# Reshaping a minibinder against an Ogataea protein

The surface this binder covers is a patch of helices and loops, rich in aromatic and acidic side chains, on a putative gamma-glutamylcyclotransferase from Ogataea. An 83-residue minibinder meets it mainly through four strands. All structures and binding effects here are inferred by computation, not observed.

Target sequence: MDGLSLFCYGPTVSPDVVFEVLDTDPDSSNLHIYKARLPDHKQVAVRNASYSAVIPHQGDYVDGLLVDGLSDQDLRHMDYFEGYEFASVPVKVQLLDPIDIRHGDHDGRTEINNTTFKAGLCYIWNDSYDRLEL

Starting binder: MSEKAPYMVIVPEEELPDEPGLYEYRIYIFLPDGSFKKHEGTGSLEEIEEEVEELIEEYFSAEERERVDVNVKQQRKRLRLER

The predicted pose of the binder on its target:
């Protein structure tokens, strides 16, 4: 509502990693984190590297996290962490569970709808596809 | 995939406004057991390289050190760690 949303995969599927990258104390953070799916994309290995990348690919999907409430400063931290090989682009993601995983709560009023999509950003591979293992 | 190859992510962030060549930086170390460690500081690229070597010796066994992937996020021509 009041900030940016980011779909996280790879090492940032761990909320602990996210908070360390953002340099944010989890106890004082207003971020909300949800299990999410990014449709029409796939995660592939990067050749000769220990990390992976996400690229558009109709018919596939990537499971990860949607982190909601990011500031512009938070996004700068993510830009540094991802480097020039990745670029953030607008995407739509589906929430798999309406419960914010940081709190472990259910509110009883949240509805899960398989047509419910949230707008956000995702770091997509932004270098030669020759570096990917397709 | 329960076990992952060990790797490091080296992130030179802001160059200090009054001291060219010095960066605020962070180093993330992703261990085979799925945990990670974070180190941060301020230094030149040469000083960052020295700390990376020290952290490799601290966190990885002799066998792991031969396979550690060091990923510098601004690594191309802008970072001397790969040269």
């Amino acid at each position: 509502m009041d900030g940016l949303s980011l779909f996280c995969y790879g090492p940032t599927v761990s909320p602990d990693v996210v908070f360390e990258v953002l340099d944010t104390d989890p106890d004082s953070s207003n971020l909300h984190i949800y299990k999410a799916r990014l449709p029409d994309h796939k995660q592939v290995a990067v050749r000769n590297a220990s990390y992976s990348a996400v690229i558009p690919h109709q018919g596939d999907y990537v499971d990860g996290l949607l982190v909601d409430g990011l500031s512009d400063q938070d996004l700068r931290h993510m830009d540094y962490f991802e480097g020039y090989e990745f670029a953030s682009v607008p995407v739509k993601v589906q929430l798999l569970d309406p419960i914010d995983i940081r709190h472990g709560d259910h509110d009883g009023r949240t509805e899960i709808n398989n047509t419910t999509f949230k707008a956000g950003l995702c770091y997509i591979w932004n270098d030669s596809y020759d570096r990917l293992e397709l | 995939m329960s076990e992952k190859a060990p790797y490091m992510v080296i992130v030179p962030e802001e160059e200090l406004p009054d001291e060219p060549g010095l960066y605020e930086y962070r180093i993330y170390i992703f261990l085979p057991d799925g945990s990670f460690k974070k180190h941060e500081g301020t230094g030149s690229l040469e000083e960052i390289e020295e700390e990376v070597e020290e952290l490799i010796e601290e966190y990885f066994s002799a066998e792991e050190r031969e396979r550690v992937d060091v990923n510098v996020k601004q690594q191309r021509k802008r970072l001397r760690l790969e040269r």

Swaps are always in the binder, and each variant is built on and compared with the best design so far.

## 1. What do K to L at position 73 and R to Q at position 76 do?

Prediction: Binding is far weaker, with no reliable pose. In the starting design, loop residue K73 lies against the target's F81, E82 and G83, while R76 grazes Y84. Removing positive charges may hurt on this acidic surface.

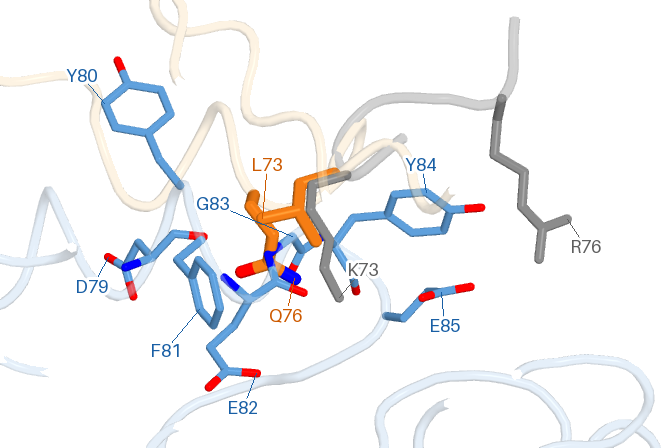
K to L at position 73 and R to Q at position 76, overlaid on the earlier pose near target residues D79 to E85, with old side chains gray, new ones orange and the target blue. These views use one predicted model apiece and draw its polar contacts as dashes; a bond that most other predictions lack is treated as absent in the text.

## 2. What about V to R at position 11, F to N at position 36 and N to Y at position 71?

Prediction: The variant ranks far lower and cannot be placed confidently. The original side chains rest on the target's Y80 and F81 (V11), D16, V17 and E20 (F36), and Y51 (N71). Lost nonpolar packing is a plausible cause.

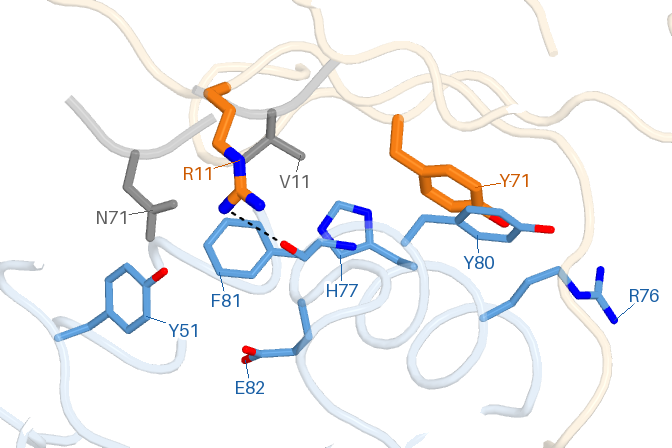
V to R at position 11 and N to Y at position 71, with target Y51, Y80 and F81.

## 3. How do D to N at position 69 and K to A at position 73 fare?

Prediction: The loss is large, and the pose uncertain. D69 on strand 4 normally hydrogen-bonds to the target's S50, side chain and backbone. Neutral asparagine may do this less well, and alanine lacks lysine's reach.

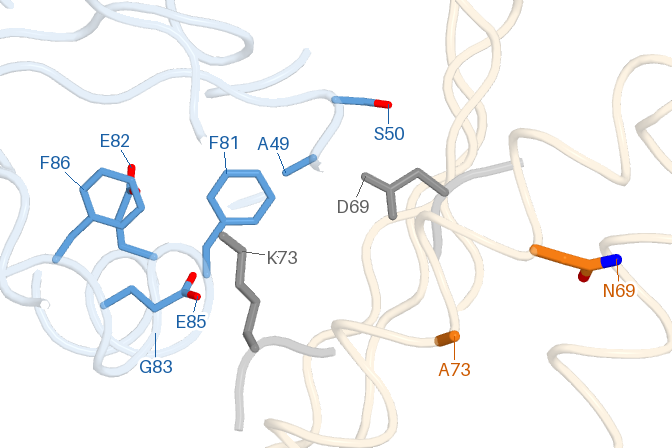
D to N at position 69 and K to A at position 73, overlaid on the earlier pose near target S50 and E82.

## 4. What follows from Y to W at position 28 and N to Q at position 71?

Prediction: Predicted affinity decreases sharply. W28 on strand 2 still meets the target's E20, V21 and F81, and Q71 still meets Y51, but binder V9 loses F81. The larger ring may crowd the site.

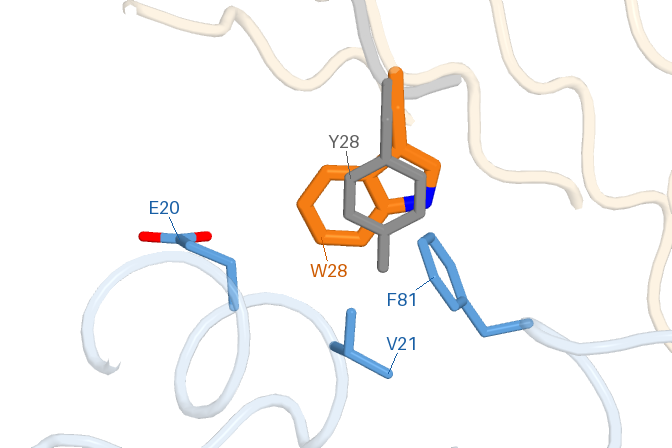
Y to W at position 28, with target E20, V21 and F81.

## 5. What do R to K at position 26 and F to L at position 30 do?

Prediction: Together they impair binding. On strand 2, K26 gives up arginine's salt bridge to the target's D23 and only brushes H77. The smaller L30 loses P11 and V17, and binder F36 slips off D16.

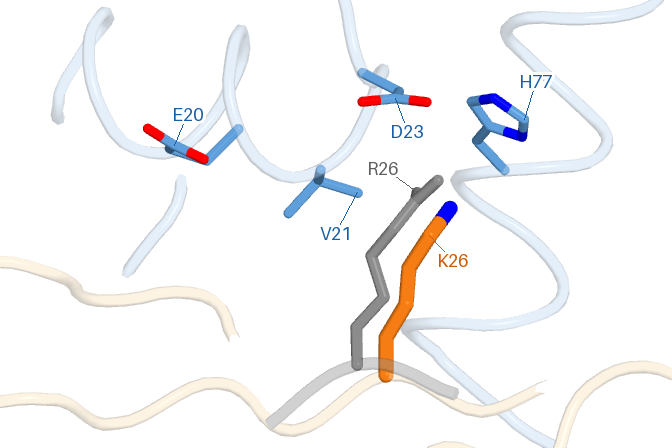
R to K at position 26, with target D23 and H77.

## 6. What about A to N at position 5, E to D at position 13 and K to H at position 73?

Prediction: Binding is much weaker, and no dependable pose emerges. A5 originally skims the target's S50, and E13 rests on Y80. Histidine, shorter and mostly neutral, may replace lysine poorly near E82.

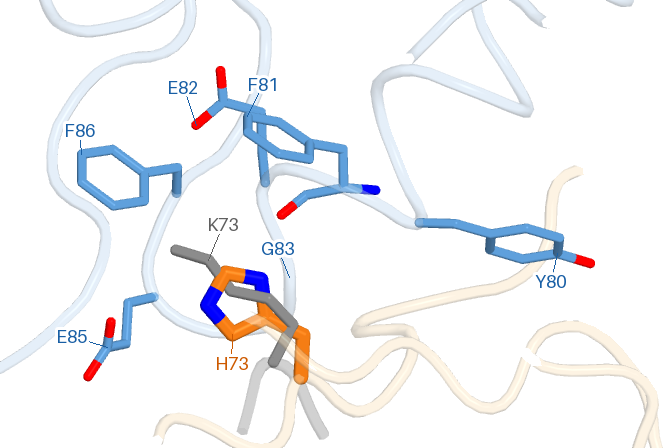
K to H at position 73, with target F81, E82 and G83.

## 7. How do E to P at position 13 and K to R at position 73 fare?

Prediction: This variant ranks far lower, without a trustworthy pose. Arginine keeps the charge, so charge alone is not enough here. Its bulk may not fit, or proline may distort strand 1 beside the target's Y80.

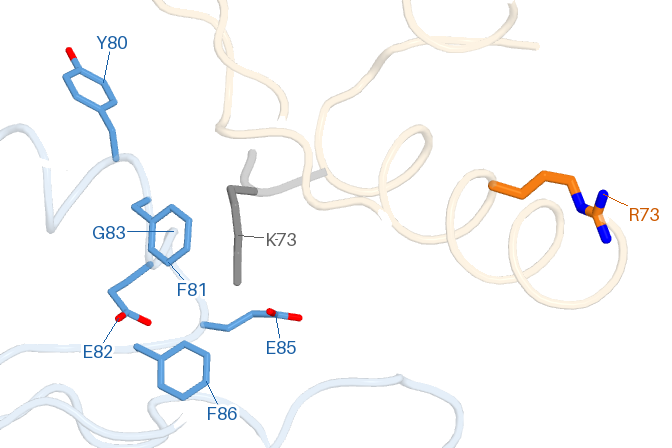
K to R at position 73, overlaid on the earlier pose near target F81, E82 and G83.

## 8. What follows from R to M at position 26 and K to H at position 73?

Prediction: A large loss results. Uncharged M26 drops the salt bridge to the target's D23. H73 leaves F81, E82 and G83 and merely grazes Y51, while binder V9 also loses F81.

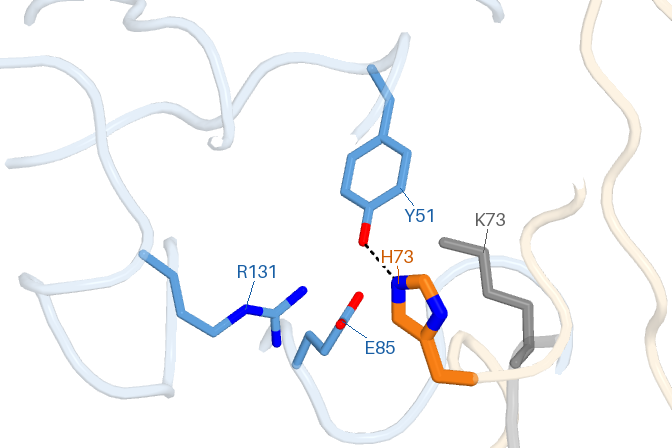
K to H at position 73, with the old binder overlaid on the new pose near target Y51 and E85.

## 9. What do Y to F at position 28 and A to P at position 62 do?

Prediction: They improve binding, and both are carried forward. F28 keeps the target's E20, V21 and F81, suggesting the hydroxyl is dispensable. Position 62, in helix 2, has no lasting target contact either way. Binder R26 trades its D23 salt bridge for a hydrogen bond to H77.

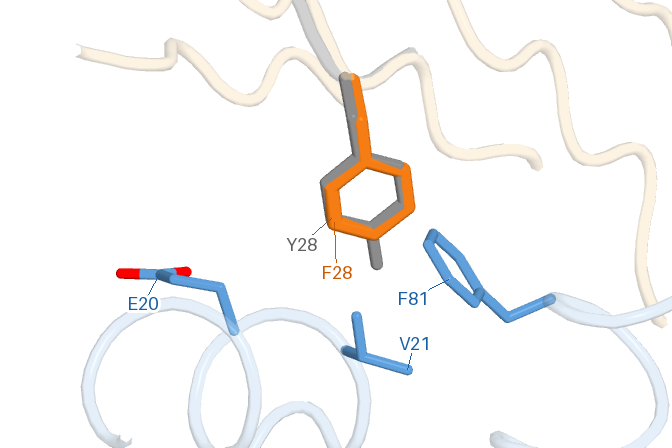
Y to F at position 28, with target E20, V21 and F81.

## 10. What about E to L at position 13 and K to G at position 73?

Prediction: Affinity decreases. L13 stays on the target's Y80, but glycine forfeits the E82 backbone hydrogen bond and E85 salt bridge that K73 now makes. Binder R26 regains D23 while losing hydrogen bonds to E20, V21 and H77.

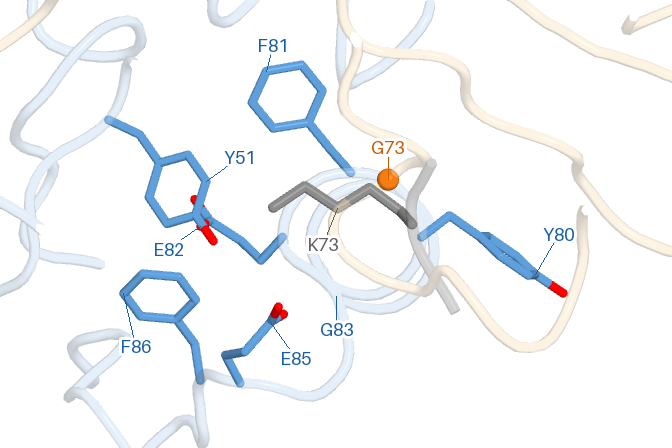
K to G at position 73, with target F81, E82 and E85.

## 11. How do E to M at position 13 and R to Q at position 26 fare?

Prediction: The pair ranks higher and is kept. M13 stays on the target's Y80, and removing a negative charge may suit this acidic surface. Q26 only brushes the target, where arginine hydrogen-bonded to H77 and the E20 and V21 backbone, so the contacts do not explain the gain.

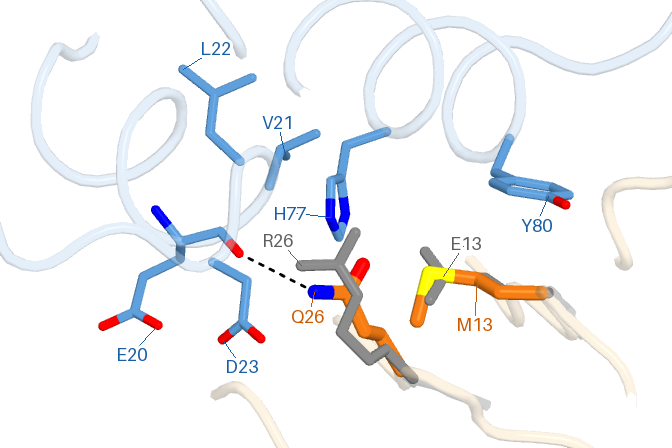
E to M at position 13 and R to Q at position 26, with target E20, V21, H77 and Y80.

## 12. What follows from Y to F at position 7 and P to A at position 12?

Prediction: Binding is far weaker, and the pose shifts. F7 loses the target's S50, while A12 gains a backbone hydrogen bond to Y80. Along strand 1, M8 picks up P11, S50 and Y51, but V9 and V11 lose their aromatic partners, which may outweigh the new contacts.

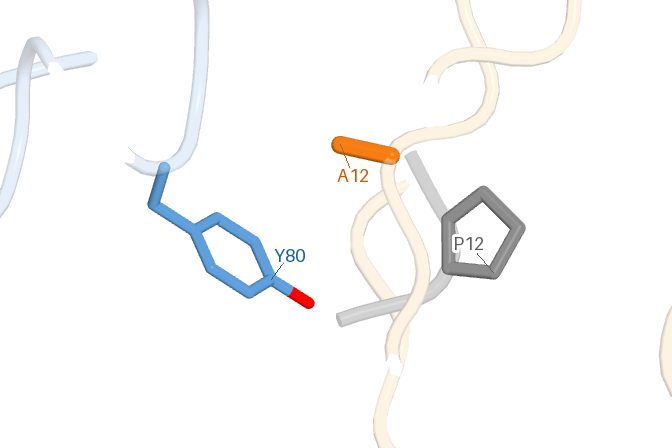
P to A at position 12, with the old binder overlaid on the new pose near target Y80.

## 13. What do V to R at position 9, E to K at position 40 and L to H at position 79 do?

Prediction: Affinity increases, and all three are carried forward. R9 keeps valine's contact with the target's F81 and adds a hydrogen bond to its backbone. On strand 3, K40 turns a like-charge encounter with D23 into a salt bridge. Loop position 79 has no lasting contact. Either new bond could contribute.

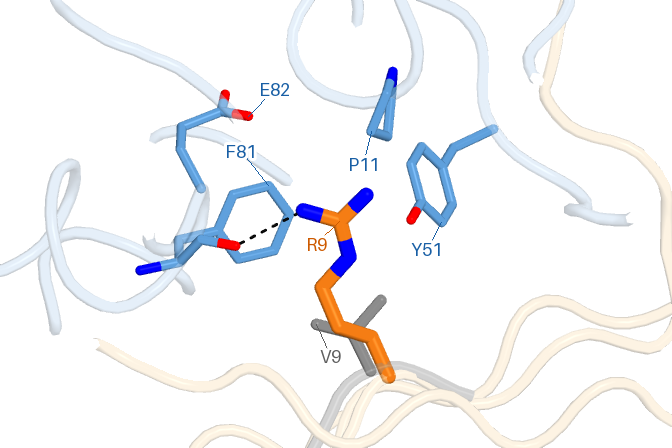
V to R at position 9, with target Y51, F81 and E82.

## 14. What about Y to K at position 7 and N to D at position 71?

Prediction: The result is a loss. K7 keeps the target's S50 but gives up the tyrosine's contact with Y51, and binder K4 leaves S50. D71 settles against Y51, perhaps a poor substitute for an aromatic neighbor.

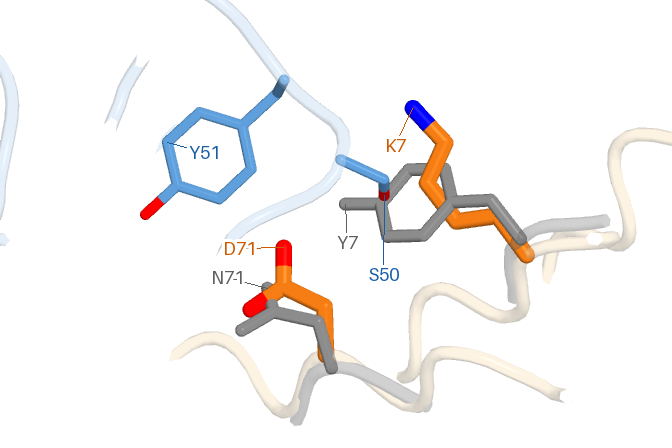
Y to K at position 7 and N to D at position 71, with target S50 and Y51.

## 15. How do F to Y at position 28, K to R at position 40 and Q to D at position 74 fare?

Prediction: They greatly impair binding. Y28 hydrogen-bonds to the target's E20 backbone, while binder Q26 loses the bonds it now makes to E20 and V21, possibly through competition. R40 keeps the D23 salt bridge without lysine's packing. D74 loses glutamine's backbone pairing with Y84.

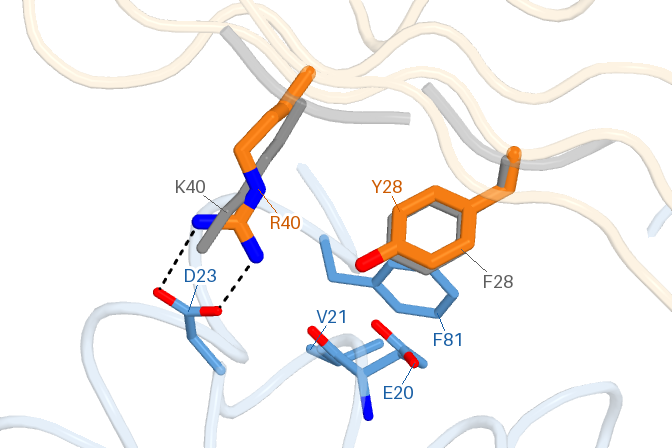
F to Y at position 28 and K to R at position 40, with target E20, V21, D23 and F81.

## 16. What follows from E to R at position 3 and Q to R at position 26?

Prediction: The variant ranks lower. Loop residue R3 abandons glutamate's contacts with the target's P11 and Y51. R26 exchanges hydrogen bonds to the E20 and V21 backbone for a salt bridge to D23, which binder K38 and K40 may already satisfy.

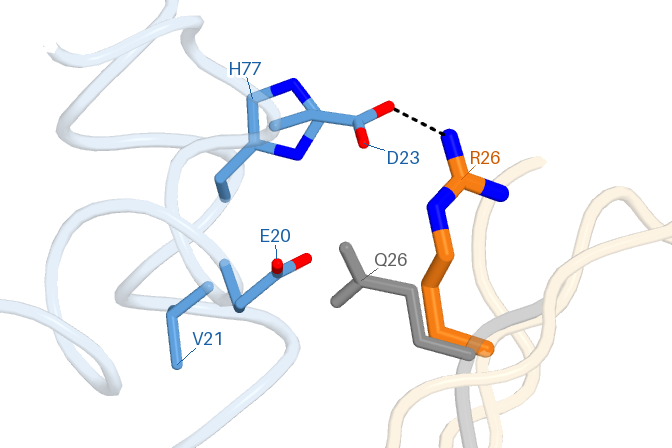
Q to R at position 26, with target E20, V21 and D23.

## 17. What do F to V at position 36 and Q to S at position 75 do?

Prediction: Binding is weaker. V36 keeps the target's V17 and E20 but misses D16, and S75 loses glutamine's hydrogen bond to the Y80 backbone. Both may be too short. Binder Q26 also loses its hydrogen bonds.

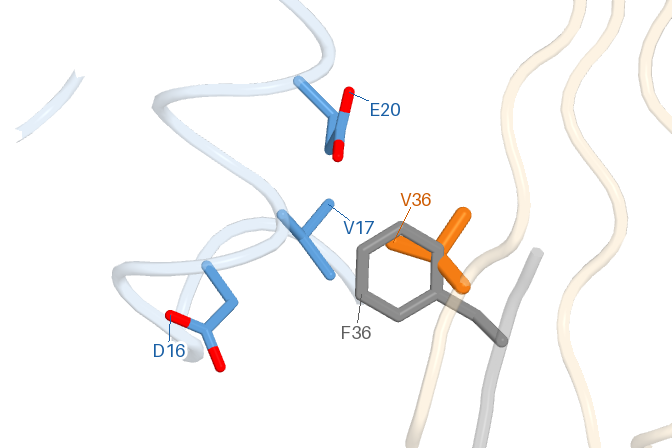
F to V at position 36, with target D16, V17 and E20.

## What does this target want from a binder?

Variant 13, which includes the swaps from variants 9 and 11, is the best overall. It ranks far above the start, with a confidently predicted interface.

Final binder: MSEKAPYMRIVPMEELPDEPGLYEYQIFIFLPDGSFKKHKGTGSLEEIEEEVEELIEEYFSPEERERVDVNVKQQRKRHRLER

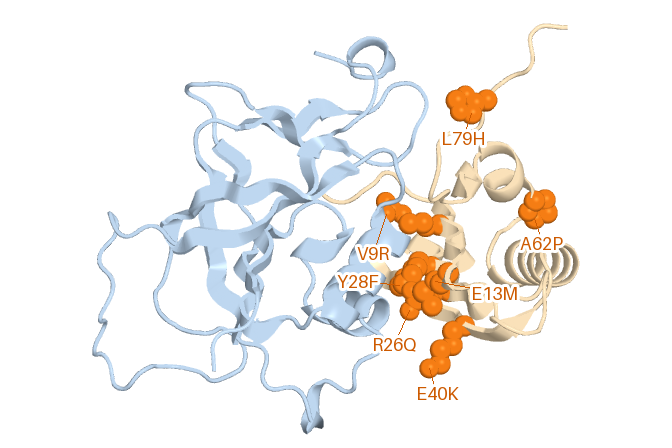
The final complex, with the target pale blue, the binder pale orange and side chains that differ from the start as orange spheres.

Every variant combines swaps, so lessons about single positions remain inferences. The predictions favor nonpolar packing from binder V11, M13 and F28 against the target's H77, Y80, F81 and V21. Aromatic rings flank this core: F30 on P11, F36 along D16 to E20, and Y7 on S50 and Y51.

They also favor lysines facing acids: binder K38 and K40 at the target's D23, K73 at E85 and K77 at D127. Polar side chains reach the target's backbone, with R9 at F81, Q26 at E20 and V21, D69 at S50 and Q75 at Y80, while Q74 pairs backbone to backbone with Y84.

The predictions argue against an acid facing the target's D23, a ring larger than phenylalanine at position 28, smaller side chains at 30 and 36, and changes that shift strand 1. Every variant that replaces the binder's K73 ranks lower, so the predictions favor keeping that lysine.